# Tuning a nanobody against a cupin domain

The target is a cupin domain-containing protein from Actinomycetes.

Target sequence: MYSDKAYEKVVNFYELEQEEARPGVKRSAYATDEAMLVMNVLERGMQLRPHVHEDFDQLAVVTQGEADYYIEDTPHRMTAGSVLLVPAGKYHHIEPISDEVHNLDLFFPPREDYAHLLDYMKGL

Starting nanobody, numbered sequentially: QVQLVESGGGLVQAGGSLRLSCAASGSSISRLYVGWYRQAPGKQRELVAAIITKRRIEYADSVKGRFTLSRDNAKNTVYLQMNSLKPEDTAVYYCNVDDGKEYWGQGTQVTVSS

Predicted complex (target, then binder):
């Protein structure tokens, strides 16, 4: 489905229209049939929204900036190049320390609740 | 599946108080990070108060010192105590939880008259 149109097409997250998911959080996505990448562009002072995934672990990557990634009450400092494996069943959220943080999340399989972020891929 | 039911809204004069309740079923609130949001006519839904970690609650600047979020685990209910109410607090108030899926209540109307 998405993969059929995406082969050999370069997509740049920063050229995509971004959804403002909540104050200070802008989001775009890219997916294949098997995986989803979600790029979050985060401002310091953004609205925090902890959440939990009962059924899967999450890979969180910081590609730019500096942040504390909270797993429940425990902060984990992340900078550009940092990767954190977030366990299923624990609440988590990210708090930017620098003015702007780019957080790339990887999901297996793609999240259904983010499917609307993939509509641009129909036109690739 | 979590179900959320808000109650406690109503009409109150400025300076008054109301306590909103968010009763949960389908999961224990002791494990849930519950947030309160509000939406006034013609405006976007905004955060009012939310549990951020087990030990932290974040309040919108406009309500700090006036509103207090608390839990009653025995009743599986989260409260929002709203004191010193202002006409600007008029909105539909929603509780929300993310337990792997995002759940919202139906909302409860708060109207603050001057």
């Amino acid at each position: 489905m998405y993969s059929d149109k995406a082969y050999e097409k370069v997509v740049n997250f920063y050229e995509l229209e971004q959804e403002e998911a909540r104050p200070g959080v802008k989001r775009s996505a890219y997916a294949t049939d098997e995986a989803m990448l979600v790029m979050n562009v985060l401002e310091r002072g953004m609205q925090l929204r902890p959440h939990v995934h009962e059924d899967f672990d999450q890979l969180a990557v910081v590609t730019q900036g500096e942040a504390d990634y909270y797993i429940e009450d425990t902060p984990h400092r992340m900078t550009a190049g940092s990767v954190l494996l977030v366990p299923a069943g624990k609440y988590h959220h990210i708090e930017p320390i620098s003015d702007e943080v780019h957080n790339l999340d990887l999901f297996f399989p793609p999240r259904e609740d983010y499917a609307h972020l993939l509509d641009y891929m129909k036109g690739l | 599946q979590v179900q959320l039911v808000e109650s406690g809204g109503g009409l109150v004069q400025a300076g008054g108080s109301l306590r909103l309740s968010c009763a949960a079923s389908g999961s224990s609130i002791s494990r849930l990070y519950v947030g309160w949001y509000r939406q006034a006519p013609g405006k976007q839904r905004e955060l009012v108060a939310a549990i951020i970690t087990k030990r932290r609650i974040e309040y919108a600047d406009s309500v700090k010192g006036r509103f207090t979020l608390s839990r009653d685990n025995a009743k599986n209910t989260v409260y929002l105590q709203m004191n010193s109410l202002k006409p600007e607090d008029t909105a539909v108030y929603y509780c929300n939880v993310d337990d792997g899926k995002e759940y919202w209540g139906q909302g409860t109307q708060v109207t603050v008259s001057s």

Every structure and binding outcome here is a prediction, and nothing has been measured.

## 1. R31E and R55K

Up, down or flat: how do these nanobody mutations affect predicted binding? Up. In CDR1, position 31 still only grazes target Y91. In CDR2, K55 trades the arginine's salt bridge to target D73 for a backbone hydrogen bond. Around target R49, binder W104 gains contact while Y37 and N96 lose hydrogen bonds. Neither mutation can take sole credit, and both pass into the new parent.

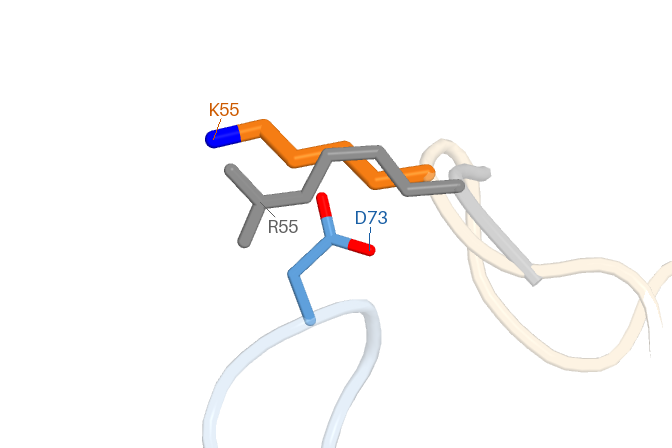
R55K beside target D73, with the old side chain gray, the new one orange and the target blue. Throughout, dashed lines are the polar contacts of just the one model drawn; the discussion ignores those that don't recur across predictions.

## 2. T53N

Can you tell me whether T53N improves predicted affinity? Yes, it does. This CDR2 residue stays against target D73 but gives up its hydrogen bond there and its packing with E72. Elsewhere, binder Y33 settles against target R49 and D98 forms a salt bridge with it, so the benefit may be indirect. N53 joins the parent.

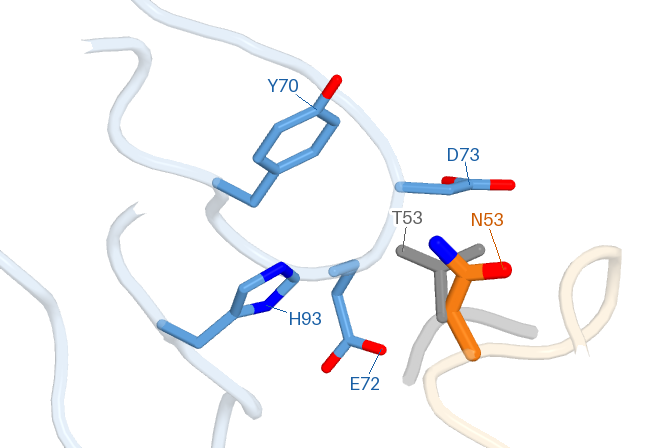
T53N with target Y70, E72, D73 and H93.

## 3. D98S

Which way does predicted affinity move with D98S? Sharply downward. In CDR3, D98 lies against target R49, pairs with its charge and makes a backbone hydrogen bond to Y91. Serine cannot form a salt bridge, which may be why the mutant has no reliable binding pose.

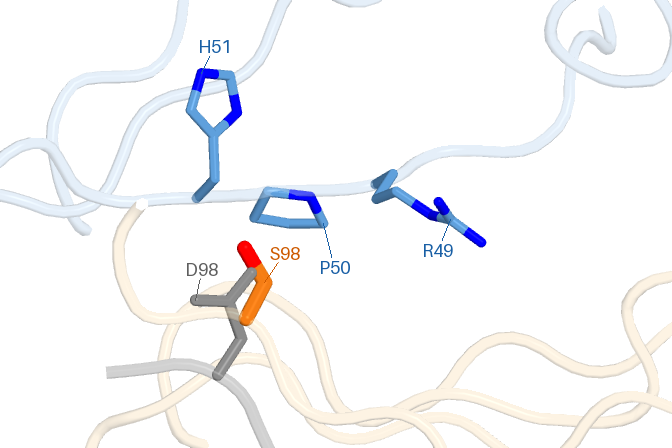
D98S with target R49, P50 and H51.

## 4. E31K and D98V

Would this pair count as affinity-maturing? No, it badly erodes predicted affinity, and the complex cannot be modelled confidently. Binder E31 only brushes target Y91, whereas D98 holds the salt bridge to R49. That makes valine the likelier culprit, though this mutant cannot separate the two.

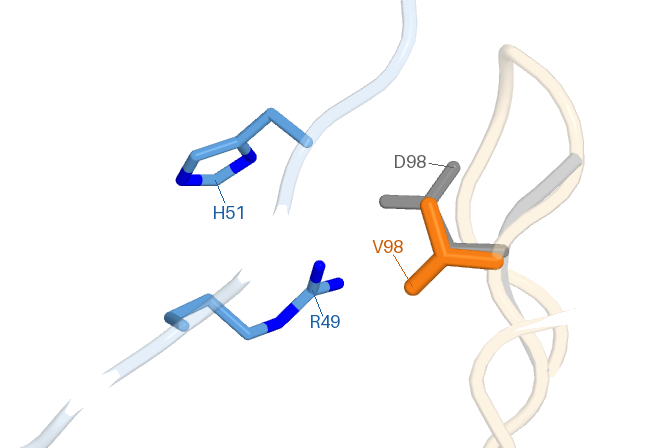
D98V laid onto the parent's pose, with target R49 and H51.

## 5. N96G

What does N96G do to complex formation? It is predicted to disfavour it strongly, leaving no dependable pose. Binder N96 hardly reaches target R49, so contacts do not explain the loss. Perhaps a flexible glycine unsettles the base of CDR3.

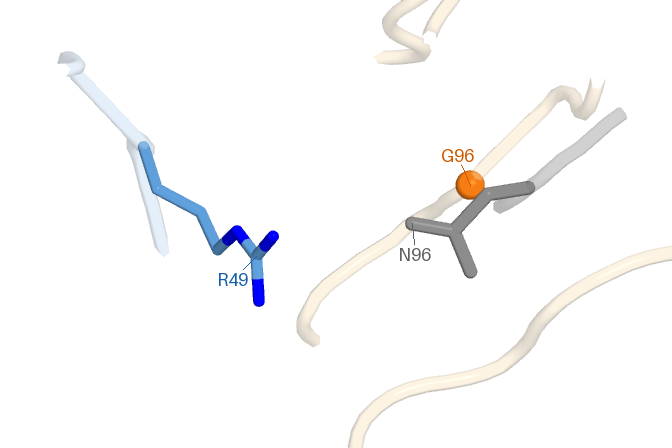
N96G near target R49.

## 6. E102D

Does E102D send predicted binding up, down or neither? Neither. This CDR3 residue keeps its salt bridge to target R49 despite being one carbon shorter, suggesting that either acid has enough reach. The parent retains E102.

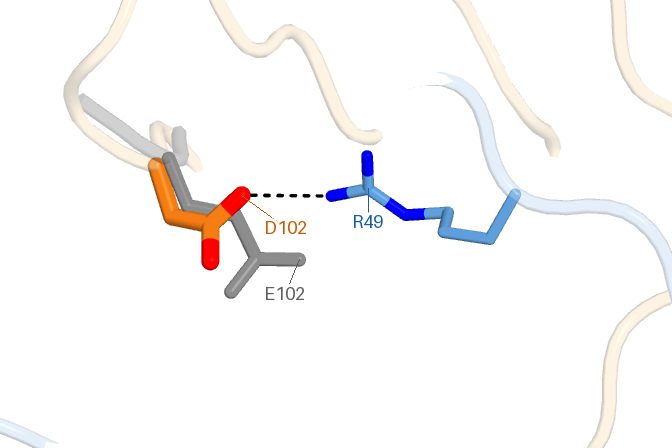
E102D beside target R49.

## 7. I52P

Does I52P improve affinity? No, predicted affinity drops steeply, with no trustworthy pose. In CDR2, I52 nestles against target L48, P50 and H93, a patch suited to a hydrophobic side chain. Proline probably fills that space poorly and may also distort the backbone.

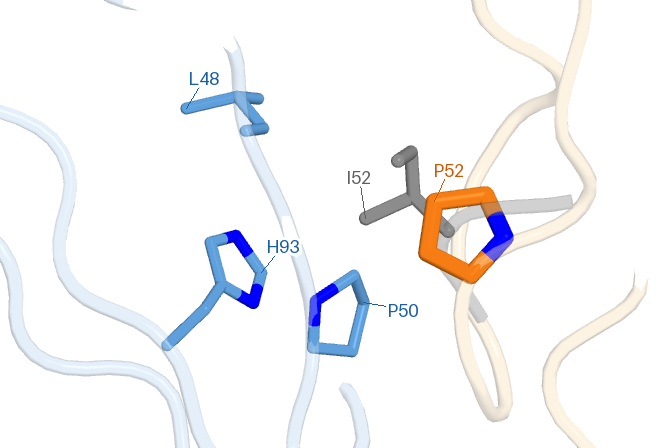
I52P laid onto the parent's pose, with target L48, P50 and H93.

## 8. I52V and N53G

Where does predicted affinity go with these CDR2 mutations? Far downward, and the binder's placement becomes uncertain. Valine offers one carbon less to target L48, P50 and H93, while glycine removes the side chain resting on D73. Either loss, or a looser loop, could be responsible.

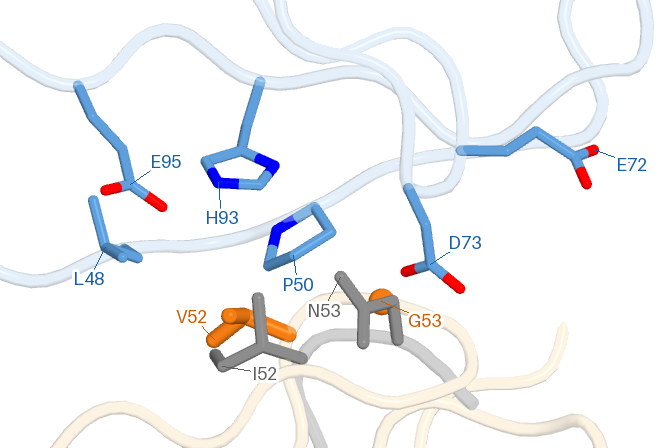
I52V and N53G with target L48, P50, E72, D73, H93 and E95.

## 9. L32V

Is L32V an affinity-maturing change? No, predicted affinity stays about level. Both leucine and valine at this CDR1 position merely skim target Y91, so there is apparently little to lose. L32 stays.

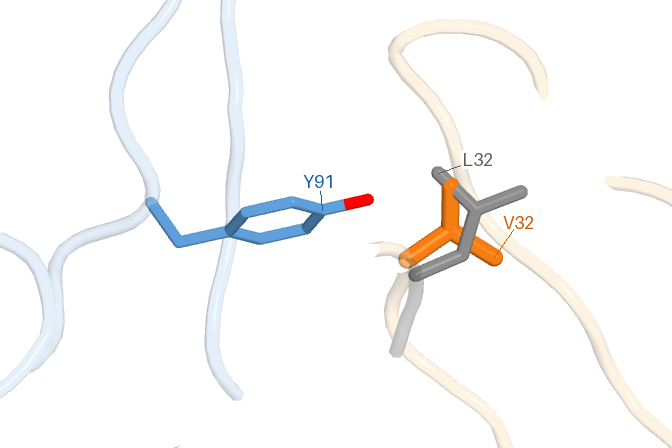
L32V near target Y91.

## 10. E58D

What would you predict for complex formation with E58D? It is predicted to be favoured. In CDR2, E58 leans on target L48, while the shorter aspartate scarcely reaches it. Drawing a charge back from a hydrophobic side chain may help, although no new contact accounts for the gain. D58 enters the parent.

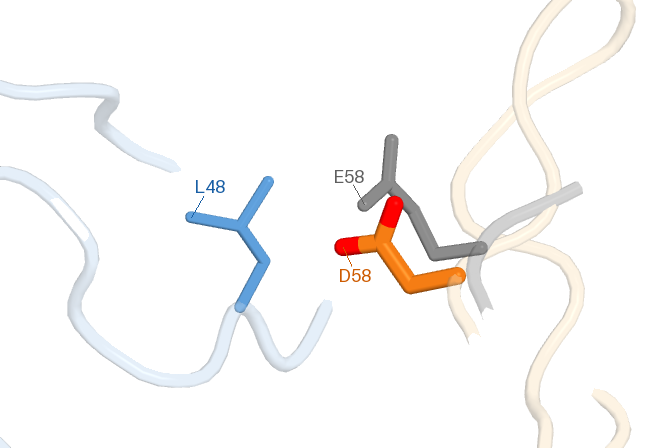
E58D beside target L48.

## 11. N53R

Up, down or flat for N53R? Predicted binding is flat. In the current parent, N53 sits lightly near target Y70, E72, D73 and H93. Arginine lies against Y70, D73 and H93, hydrogen-bonds to Y70 and forms a salt bridge with E95. The cost of immobilising and desolvating a long, charged side chain may cancel these gains. N53 is kept.

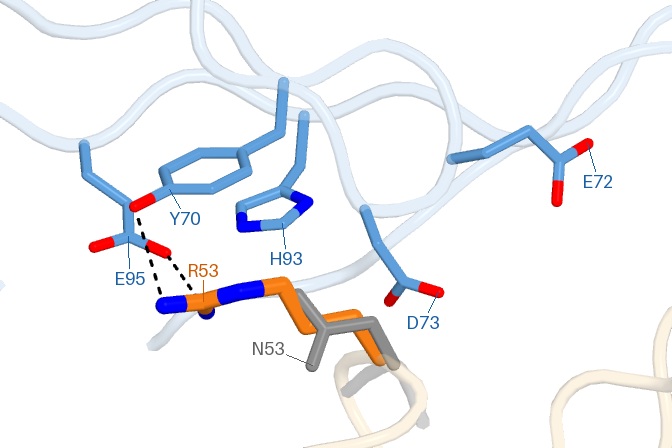
N53R with target Y70, E72, D73, H93 and E95.

## 12. D99M and E102D

Do these CDR3 mutations improve affinity? No, predicted affinity falls a long way. M99 presses against target V52 and E54, which aspartate only grazed, and D102 keeps the R49 salt bridge. However, binder Y33 and D98 lose their packing with R49, and D98 loses its hydrogen bond to Y91 while gaining contacts with H51 and V52. Since E102D alone was neutral in an earlier parent, methionine probably drives this rearrangement. Neither is kept.

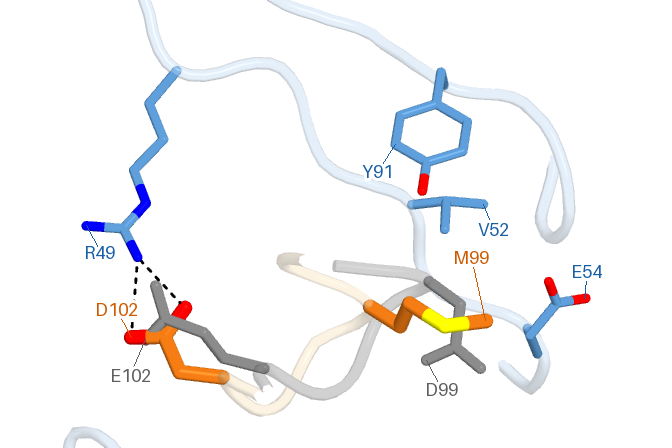
D99M and E102D, with the old binder laid onto the new pose, near target R49, V52, E54 and Y91.

## 13. E31D

In which direction does E31D move predicted affinity? It stays about where it was. Either acid at this CDR1 position makes only glancing contact with target Y91, so length seems to matter little. E31 remains.

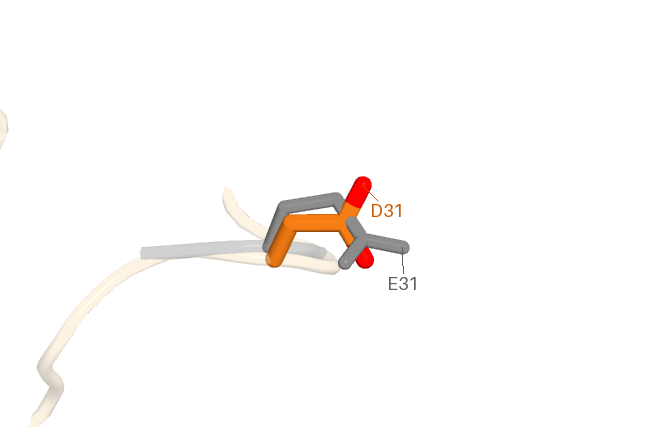
E31D, with no target residue close enough to draw.

## 14. Y33D

Would Y33D mature affinity? No, it severely erodes predicted affinity, and no convincing pose emerges. In CDR1, Y33 spans target R49, P50 and Y91 and makes a backbone hydrogen bond to Y91. A small, charged aspartate presumably cannot replace the ring's broad surface, even with an arginine nearby.

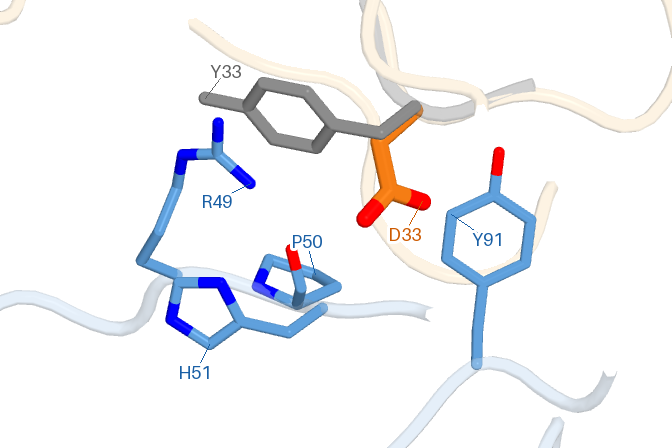
Y33D laid onto the parent's pose, with target R49, P50, H51 and Y91.

## 15. D98V

How does D98V alone affect complex formation? It is predicted to disfavour it heavily, with no well-defined pose. Valine, like serine, has no charge to offer target R49. This mutation is therefore damaging without E31K, whose own effect remains unknown.

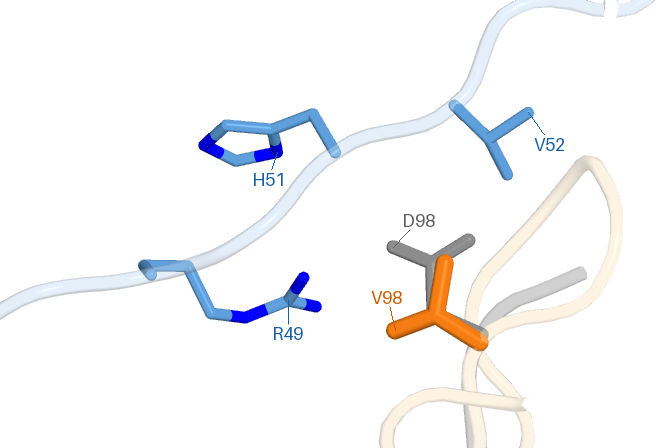
D98V laid onto the parent's pose, with target R49, H51 and V52.

## 16. D98E and G100L

Is predicted binding up, down or flat with this CDR3 pair? Far down, without a credible pose. Glutamate keeps the charge that pairs with target R49 but lengthens the side chain. Leucine adds bulk where glycine just brushes target V52 and may restrict the loop. Either could be at fault, so the parent stands.

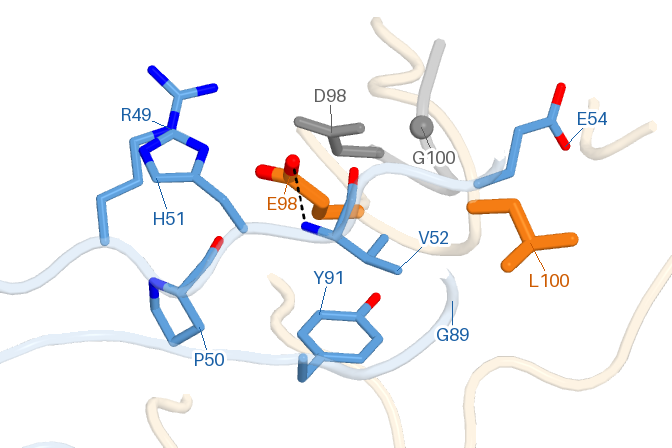
D98E and G100L with target R49, P50, H51, V52, E54 and Y91.

## What this target wants

The best design carries R31E, T53N, R55K and E58D. Its modelled interface is confident, and it is predicted to bind far better than the start.

Final sequence: QVQLVESGGGLVQAGGSLRLSCAASGSSISELYVGWYRQAPGKQRELVAAIINKKRIDYADSVKGRFTLSRDNAKNTVYLQMNSLKPEDTAVYYCNVDDGKEYWGQGTQVTVSS

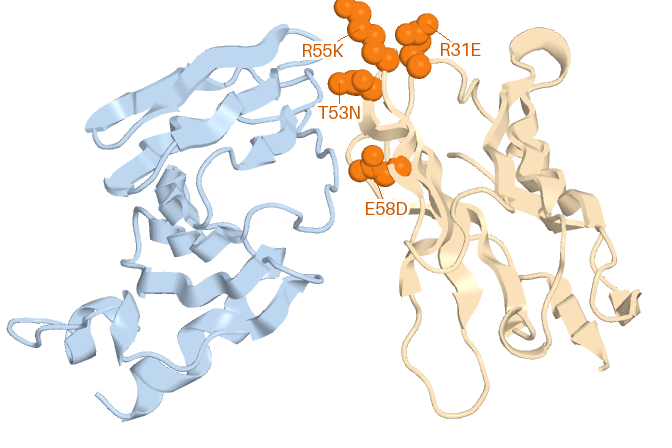
The final complex, with the target pale blue, the binder pale orange and side chains that differ from the start as orange spheres.

The predictions favour three anchors on the binder: aromatic Y33 across target R49, P50 and Y91; hydrophobic I52 against L48, P50 and H93; and acidic D98 paired with R49. Either acid at binder position 102 supplies another salt bridge to R49. Binder K54 meets target D73, R56 pairs with E95 and L47 rests against Q47, though these three were never varied.

At the edges, the predictions prefer aspartate to glutamate at binder position 58 and asparagine to threonine at 53, where arginine does about as well. They tolerate conservative swaps at 31 and 32. They argue against replacing the anchors, against glycine at 96 and probably against methionine at 99. Extra contacts alone do not make a better predicted binder, especially when they disturb the arrangement around target R49.